# Editing a minibinder against a lipocalin-like protein

The target is a lipocalin-like protein from Bacteroidota.

Target sequence: MKNIFRLTLSMMVLFTIISCEKKATAPELDGTWELRHVAGIQVPGLDPNFKPGNGNSFKFDGQNFEKYSDGKKVLSGSFTVTPEKDVPLNNRKANYSIKFNNEEKLYMLLSGNKFILFDGVIAADGTESTFEKQ

Starting binder: MSVEEKLKAIMEGIREAHDRMKAEGREVTQEAIAEEMKKLVRKYGVKMDELREALPGFYELLKEFLKSGSNAHLVLVELQRVVRKQ

Co-folded model of the target and the binder:
Amino acid sequence: MKNIFRLTLSMMVLFTIISCEKKATAPELDGTWELRHVAGIQVPGLDPNFKPGNGNSFKFDGQNFEKYSDGKKVLSGSFTVTPEKDVPLNNRKANYSIKFNNEEKLYMLLSGNKFILFDGVIAADGTESTFEKQ
Amino acid sequence: MSVEEKLKAIMEGIREAHDRMKAEGREVTQEAIAEEMKKLVRKYGVKMDELREALPGFYELLKEFLKSGSNAHLVLVELQRVVRKQ
Repeated sequence: MKNIFRLTLSMMVLFTIISCEKKATAPELDGTWELRHVAGIQVPGLDPNFKPGNGNSFKFDGQNFEKYSDGKKVLSGSFTVTPEKDVPLNNRKANYSIKFNNEEKLYMLLSGNKFILFDGVIAADGTESTFEKQ
Repeated sequence: MSVEEKLKAIMEGIREAHDRMKAEGREVTQEAIAEEMKKLVRKYGVKMDELREALPGFYELLKEFLKSGSNAHLVLVELQRVVRKQ
């Protein structure tokens, strides 16, 4: 009886500790990040650069996000960020992945005041989008 | 055609329009590509309620693009995503 009770309590404590460790938000994401560049567009001749004030942005606040296109909110909900071990994409190394609204993850390179969001790989019709913190 | 099949056809149509403009000696501009994109959305009869149900983020982006003509690049990102996910 005593040994069974102690084992059960220990298992509950371990489960609680493991659950707490799975809260992976990236505090560095909080704020507004505006689009600066899109690479991998398969229509040659389009300018890949976006001027300041273009209105295409992400806003992150805690576990919530908003996505804006031309100054208008086009998507919102929750996000999660998971650390990644230098995933090679397009001659870069992604250090995170992100899920928006619990959908399929996208790899991400977060560094300083910029992040790159990877949508597949450019060699396979994918793109990468660079955002700058405001 | 499903909404995804229409979107794949639109992406192919944009590539064909680009190649045609080049063959005609025309400059490929963002405005010209945006106009072709709008024409192709009408041609294939993309139903916005079906798009909203299948691809809600793309629906909002495409809706704003059809109003403003802005962000053809971002519409192409989404089209390329649809083509990649066969």

All structures and binding changes described here are computed predictions, and none has been confirmed by measurement.

## 1. What does Ile14Ala/Glu31Gln/Phe65Leu do to the starting binder?

It is predicted to impair binding, so the start remains the running best. Binder position 14 only grazes target Val43 with either side chain, and positions 31 and 65 make no lasting target contact. Shrinking two hydrophobic residues may loosen the binder's own packing, though no single edit can be blamed.

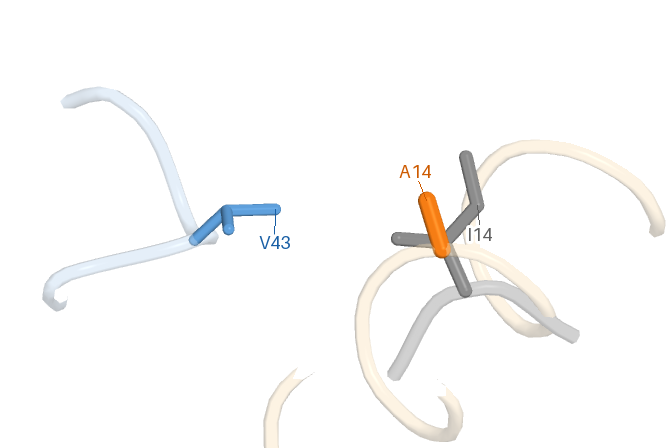
Ile14Ala beside target Val43, with the old side chain in gray, the new one in orange and the target in blue. In every panel, a dashed line is a polar contact in that particular model; the text goes by what most predictions agree on, which may be fewer bonds.

## 2. How does Gln80Met fare?

This edit is expected to reduce affinity and is dropped. Gln80, on the binder's fourth helix, hydrogen-bonds to the backbone of target Gly40, Gln42 and Asp125. Methionine lies against target Ile41, Gln42, Asp125 and Thr127 but makes none of those bonds. Packing apparently cannot replace an amide that ties two target loops together.

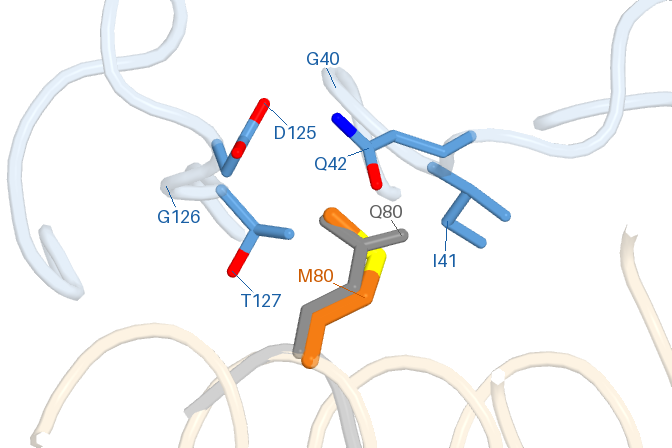
Gln80Met among target Gly40, Ile41, Gln42, Asp125 and Thr127.

## 3. What comes of Arg15Lys/Glu64Asn/Arg84Lys?

The combination is predicted to be harmful and is set aside. Binder Lys84 keeps arginine's salt bridge and backbone hydrogen bond with target Asp119, but loses the packing against Ala124 and Gly126. Binder Asn64 gives up most of the contact with target Lys72, while Lys15 still bonds to target Gln42. Arginine's broad, flat tip may suit position 84 better, but this step does not isolate it.

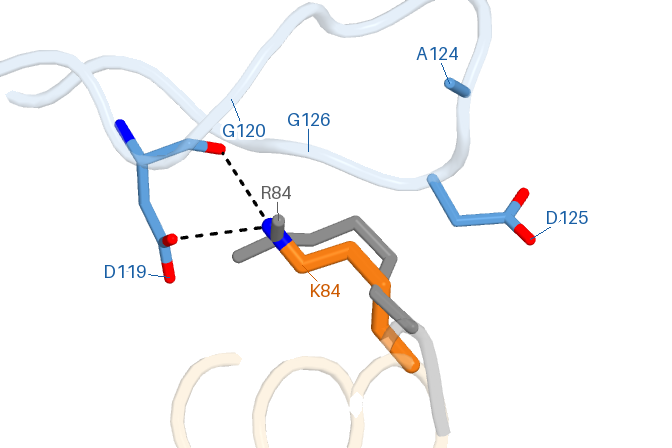
Arg84Lys with target Asp119, Ala124, Asp125 and Gly126.

## 4. What is the effect of Lys85Arg?

The swap is predicted to be neutral, and the running best stands. Lys85, near the end of the binder's fourth helix, forms a salt bridge with target Glu104, which arginine hardly reaches. That bridge seems to contribute little.

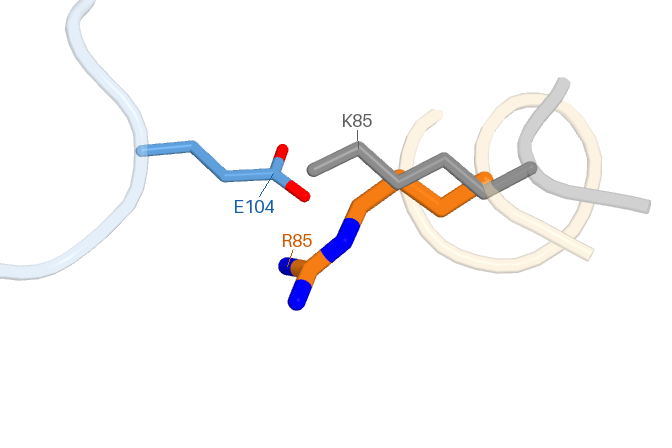
Lys85Arg next to target Glu104.

## 5. How does the binder respond to Thr29Phe/Gly57Ile/Arg81Tyr?

These edits are predicted to impair binding severely and are discarded. Binder Arg81 pairs its charge with target Asp119, whereas tyrosine merely rests against it. Binder Ile57 gains contact with target Leu75, and Phe29 loses threonine's faint touch on target Leu46. The missing salt bridge is a plausible cause, though the other edits may share the blame.

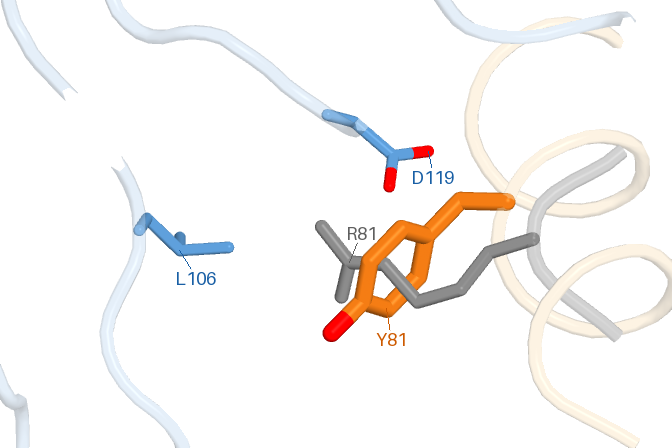
Arg81Tyr with target Leu106 and Asp119.

## 6. What happens with Leu79Ala?

It is expected to enhance affinity greatly, and this design becomes the running best. Neither side chain at this fourth-helix position holds a target contact, so direct interactions do not explain the gain. Elsewhere, binder Met11 and Arg15 replace His18 and Ile33 against target Val43. The smaller residue may let the helices settle differently around that target loop.

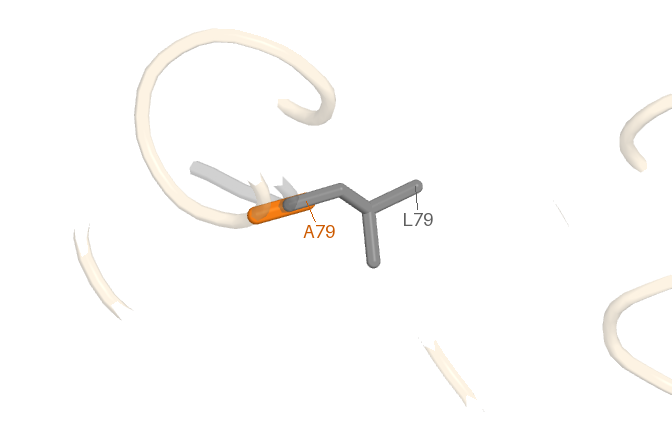
Leu79Ala, with no target residue near enough to draw.

## 7. With Ala79 in place, what does Lys8Arg do?

The edit is predicted to be harmless but brings no gain, so it is left out. Position 8, on the binder's first helix, keeps its positive charge and engages the target in neither form.

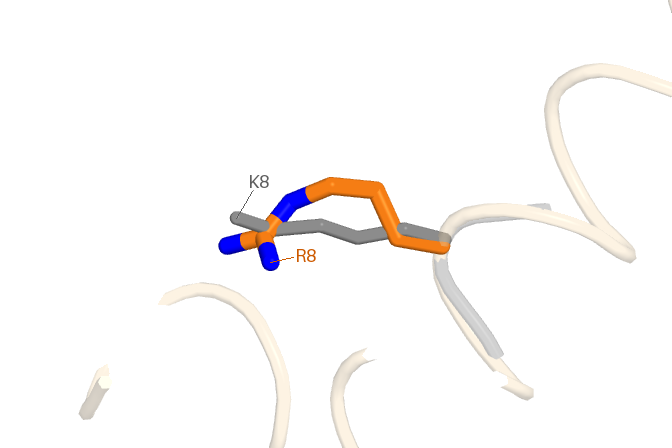
Lys8Arg, with no target residue within drawing range.

## 8. How does His73Trp turn out?

Tryptophan is predicted to be very damaging, so histidine stays. His73, on the binder's fourth helix, sits against target Leu46 and Phe50 and bonds to the Asp47 backbone. Tryptophan keeps these contacts and adds packing with target Ile41, Asp47 and Pro48. However, binder Met11 and Arg15 come away from target Val43, and binder Gln30 from target Leu46. The larger ring may gain its contacts by displacing other parts of the interface.

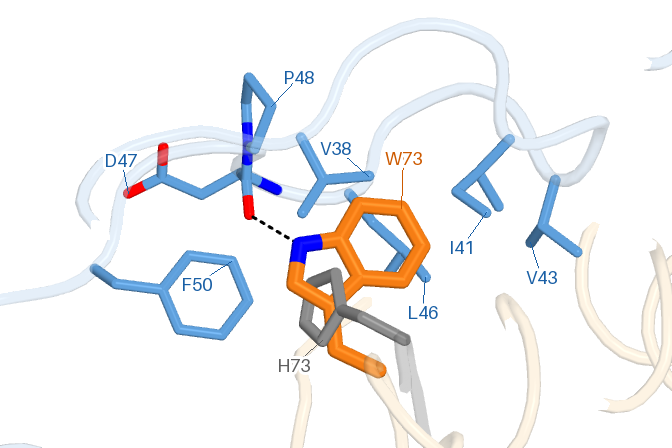
His73Trp among target Ile41, Leu46, Asp47, Pro48 and Phe50.

## 9. What does Glu31Gln do alone?

It is predicted to be neutral and is not adopted. Neither residue at this second-helix position has a stable target contact. This hints that the other two edits caused the loss in step 1, although that design lacked Ala79.

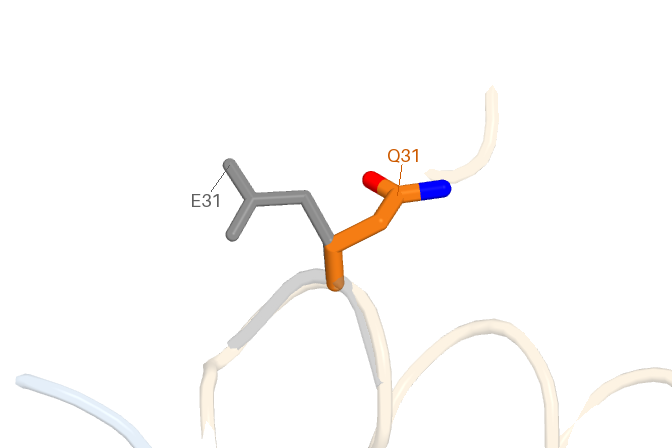
Glu31Gln, with no target residue close enough to show.

## 10. How does Lys85Arg fare alongside Ala79?

Arginine is again predicted to be tolerated, and the running best is unchanged. This time binder Arg85 preserves the salt bridge to target Glu104. The outcome matches step 4, where the bridge was lost, which supports a minor role for this pair.

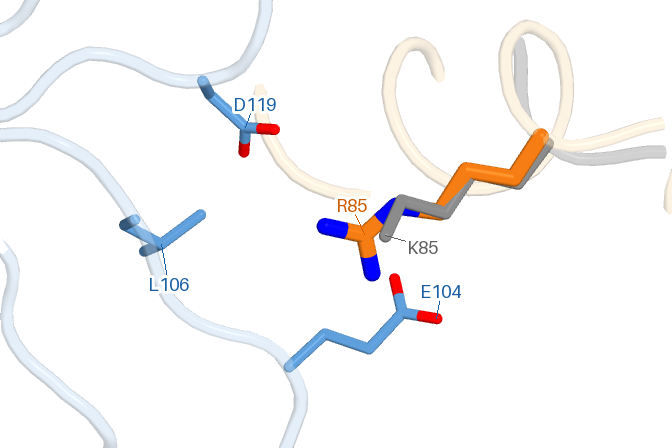
Lys85Arg with target Glu104, Leu106 and Asp119.

## 11. What follows from Gln80Arg?

It is expected to reduce affinity sharply and is rejected. Binder Arg80 keeps the bond to the backbone of target Gly40 and adds one to Ile41, but loses those to Gln42 and Asp125. Glutamine can both donate and accept hydrogen bonds, while the longer arginine side chain only donates. As with methionine, the fit between the two target loops probably suffers.

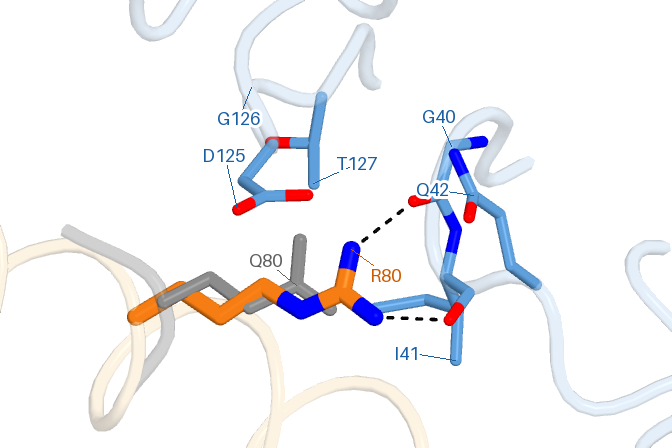
Gln80Arg among target Gly40, Ile41, Gln42 and Asp125.

## 12. What about Glu53Lys/Pro56Glu/Lys85Arg?

The set is predicted to be strongly deleterious and is not kept. The binder takes a different pose, in which Arg85 has no bridge to target Glu104. Its third-helix positions 53 and 56 lack lasting target contacts before and after. Since Lys85Arg alone is tolerated, the third-helix edits are likely involved, but the contacts do not show how.

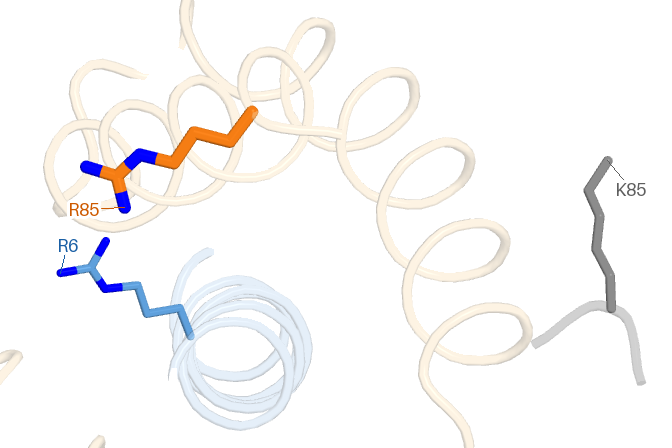
Lys85Arg near target Arg6, with the old binder laid onto the new pose.

## 13. Where does Gly57Phe/Ser70Asn/Leu74His lead?

Together these edits are predicted to be very harmful, and the running best holds. Binder His74 adds a hydrogen bond to target Asn56, which leucine only packed against, and binder Phe57 reaches target Lys67 and Leu75. Meanwhile, binder position 70 loses a faint contact with target Asp70, and binder Gln30 loses its packing on target Leu46 and its bond to Asp47. The new contacts may come at the expense of the overall fit.

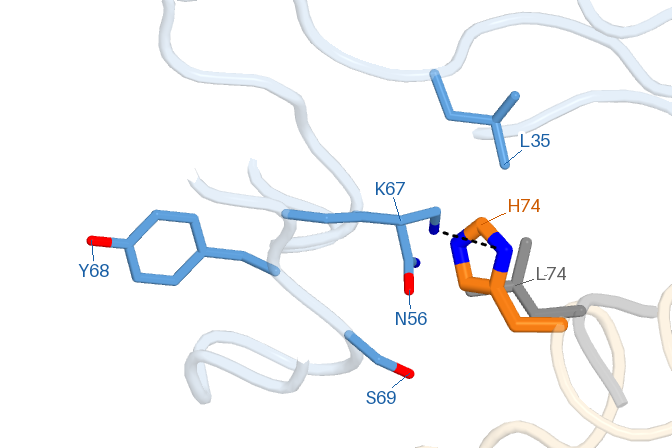
Leu74His with target Leu35, Asn56 and Ser69.

## 14. What results from Gln30Ser/Ile33Val/Gly69Pro?

The trio is expected to reduce affinity greatly and is dropped. On the binder's second helix, Gln30 and Ile33 hold the target loop from Gly45 to Asp47, while their shorter replacements only skim Leu46 and Val43. Binder Pro69 makes no lasting target contact but could constrain the start of the fourth helix. Either lost reach or backbone strain might be responsible.

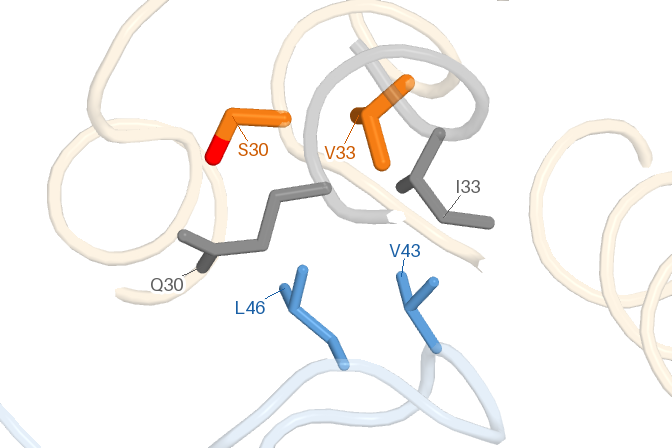
Ile33Val and Gln30Ser near target Val43 and Leu46, with the old binder laid onto the new pose.

## 15. How does His18Tyr compare?

Tyrosine is predicted to be tolerated, without a gain that would carry it forward. His18, on the binder's first helix, leans on target Pro44, and tyrosine extends that contact to Gly45. Either ring seems adequate here.

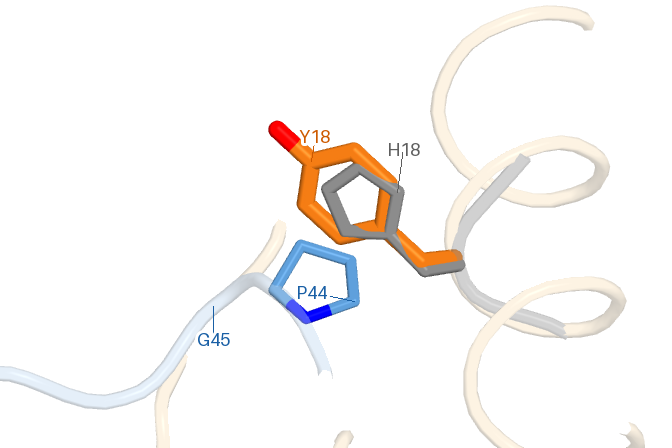
His18Tyr beside target Pro44 and Gly45.

## 16. What is the effect of Gly13Ala/Gln30Ser/Gln80Lys?

It is predicted to impair binding heavily, so none of it is retained. Binder Lys80 gains a salt bridge with target Asp125 and keeps the backbone bonds to Gly40 and Asp125, but loses the one to Gln42. Binder Ser30 gives up the bond to target Asp47, and Ala13 stays out of contact. The loss fits the earlier results involving positions 30 and 80, without separating their effects.

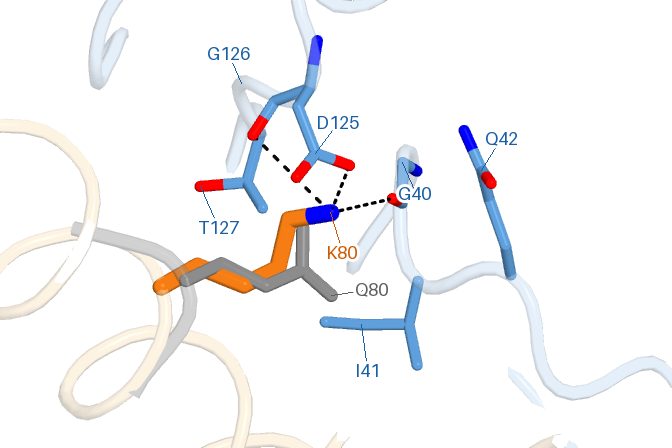
Gln80Lys among target Gly40, Gln42, Asp125 and Thr127.

## 17. What comes of Glu31Gln/Pro56Glu/Lys67Gly?

This combination is predicted to improve binding and becomes the running best. The pose shifts, bringing binder Gln31 against target Val74 and binder Glu56 against target Val43, where neither position had a steady partner. Gly67 removes a positive charge from a binder loop that lay near target Lys72, and that lysine now forms a salt bridge with binder Glu27. Binder Met11 and Ile14 leave target Val43.

Relief of charge repulsion is a reasonable explanation, as Glu31Gln alone is neutral and Pro56Glu belongs to a losing set in step 12. Still, Lys67Gly is not tested alone, so the credit goes to the combination.

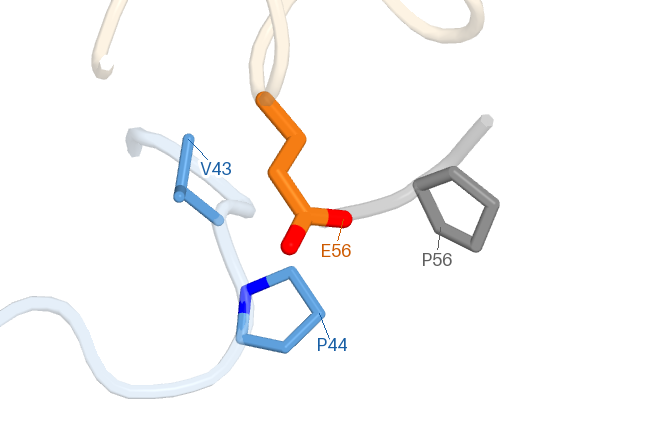
Pro56Glu near target Val43 and Pro44, with the old binder laid onto the new pose.

## 18. How does Thr29Glu/Leu55Val/Leu74Ile fare?

The edits are predicted to be neutral and are not adopted. Binder Glu29 adds a salt bridge to threonine's contact with target Lys72. Binder Val55 moves closer to target Val43 as binder Glu56 leaves it. Like leucine, binder Ile74 lies against target Leu35, Phe50 and Asn56. The gains and losses may be small or may cancel.

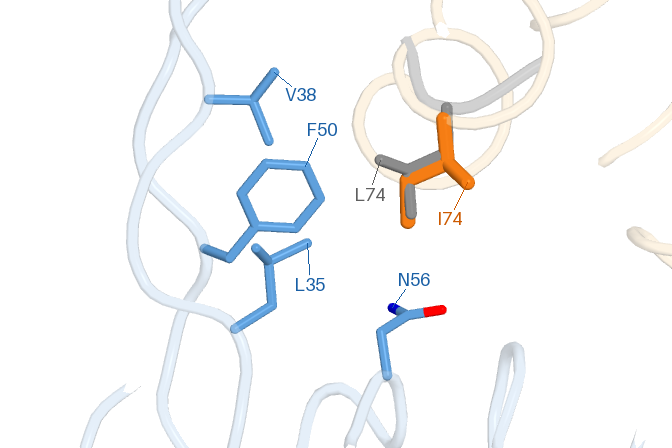
Leu74Ile with target Leu35, Val38, Phe50 and Asn56.

## Which design comes out best, and what does this target want?

The best design is that of step 17, carrying Glu31Gln/Pro56Glu/Lys67Gly/Leu79Ala, and it is predicted to bind far better than the start.

Final binder: MSVEEKLKAIMEGIREAHDRMKAEGREVTQQAIAEEMKKLVRKYGVKMDELREALEGFYELLKEFLGSGSNAHLVLVEAQRVVRKQ

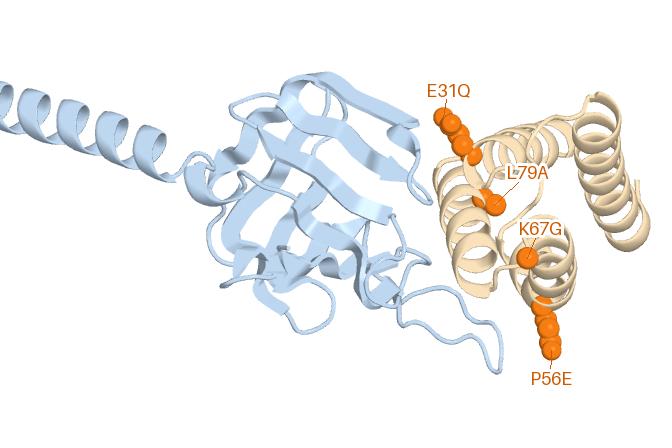
The final complex, with the target in pale blue, the binder in pale orange and side chains that differ from the start as orange spheres.

The predictions favor an interface carried by the binder's fourth helix. Position 80 does best as glutamine, whose amide bonds to the backbone of target Gly40 and Asp125 in the final model. Histidine at 73 fits among target Val38, Ile41, Leu46, Pro48 and Phe50. Aliphatic side chains at 74, 76 and 77 cover target Leu35, Phe50, Ile41 and Thr127. Arginines at 81 and 84 pair with target Asp119, though both are replaced only in combined edits.

Around this core, the favored design has a small residue at 79, and it offers target Lys72 an acidic partner in Glu27 with no like charge at 67. Its third helix sets Glu56 and Tyr59 on target Val43 and pairs Arg52 with target Asp125. Binder positions 8, 18 and 85 accept similar side chains in the pose where they are tested.

The predictions argue against methionine or arginine at 80 and tryptophan at 73. Less certainly, they disfavor lysine at 80, shortening Gln30 and adding bulk at 57. An added contact or salt bridge is no guarantee of better predicted binding, and the fit of the whole binder appears to matter more.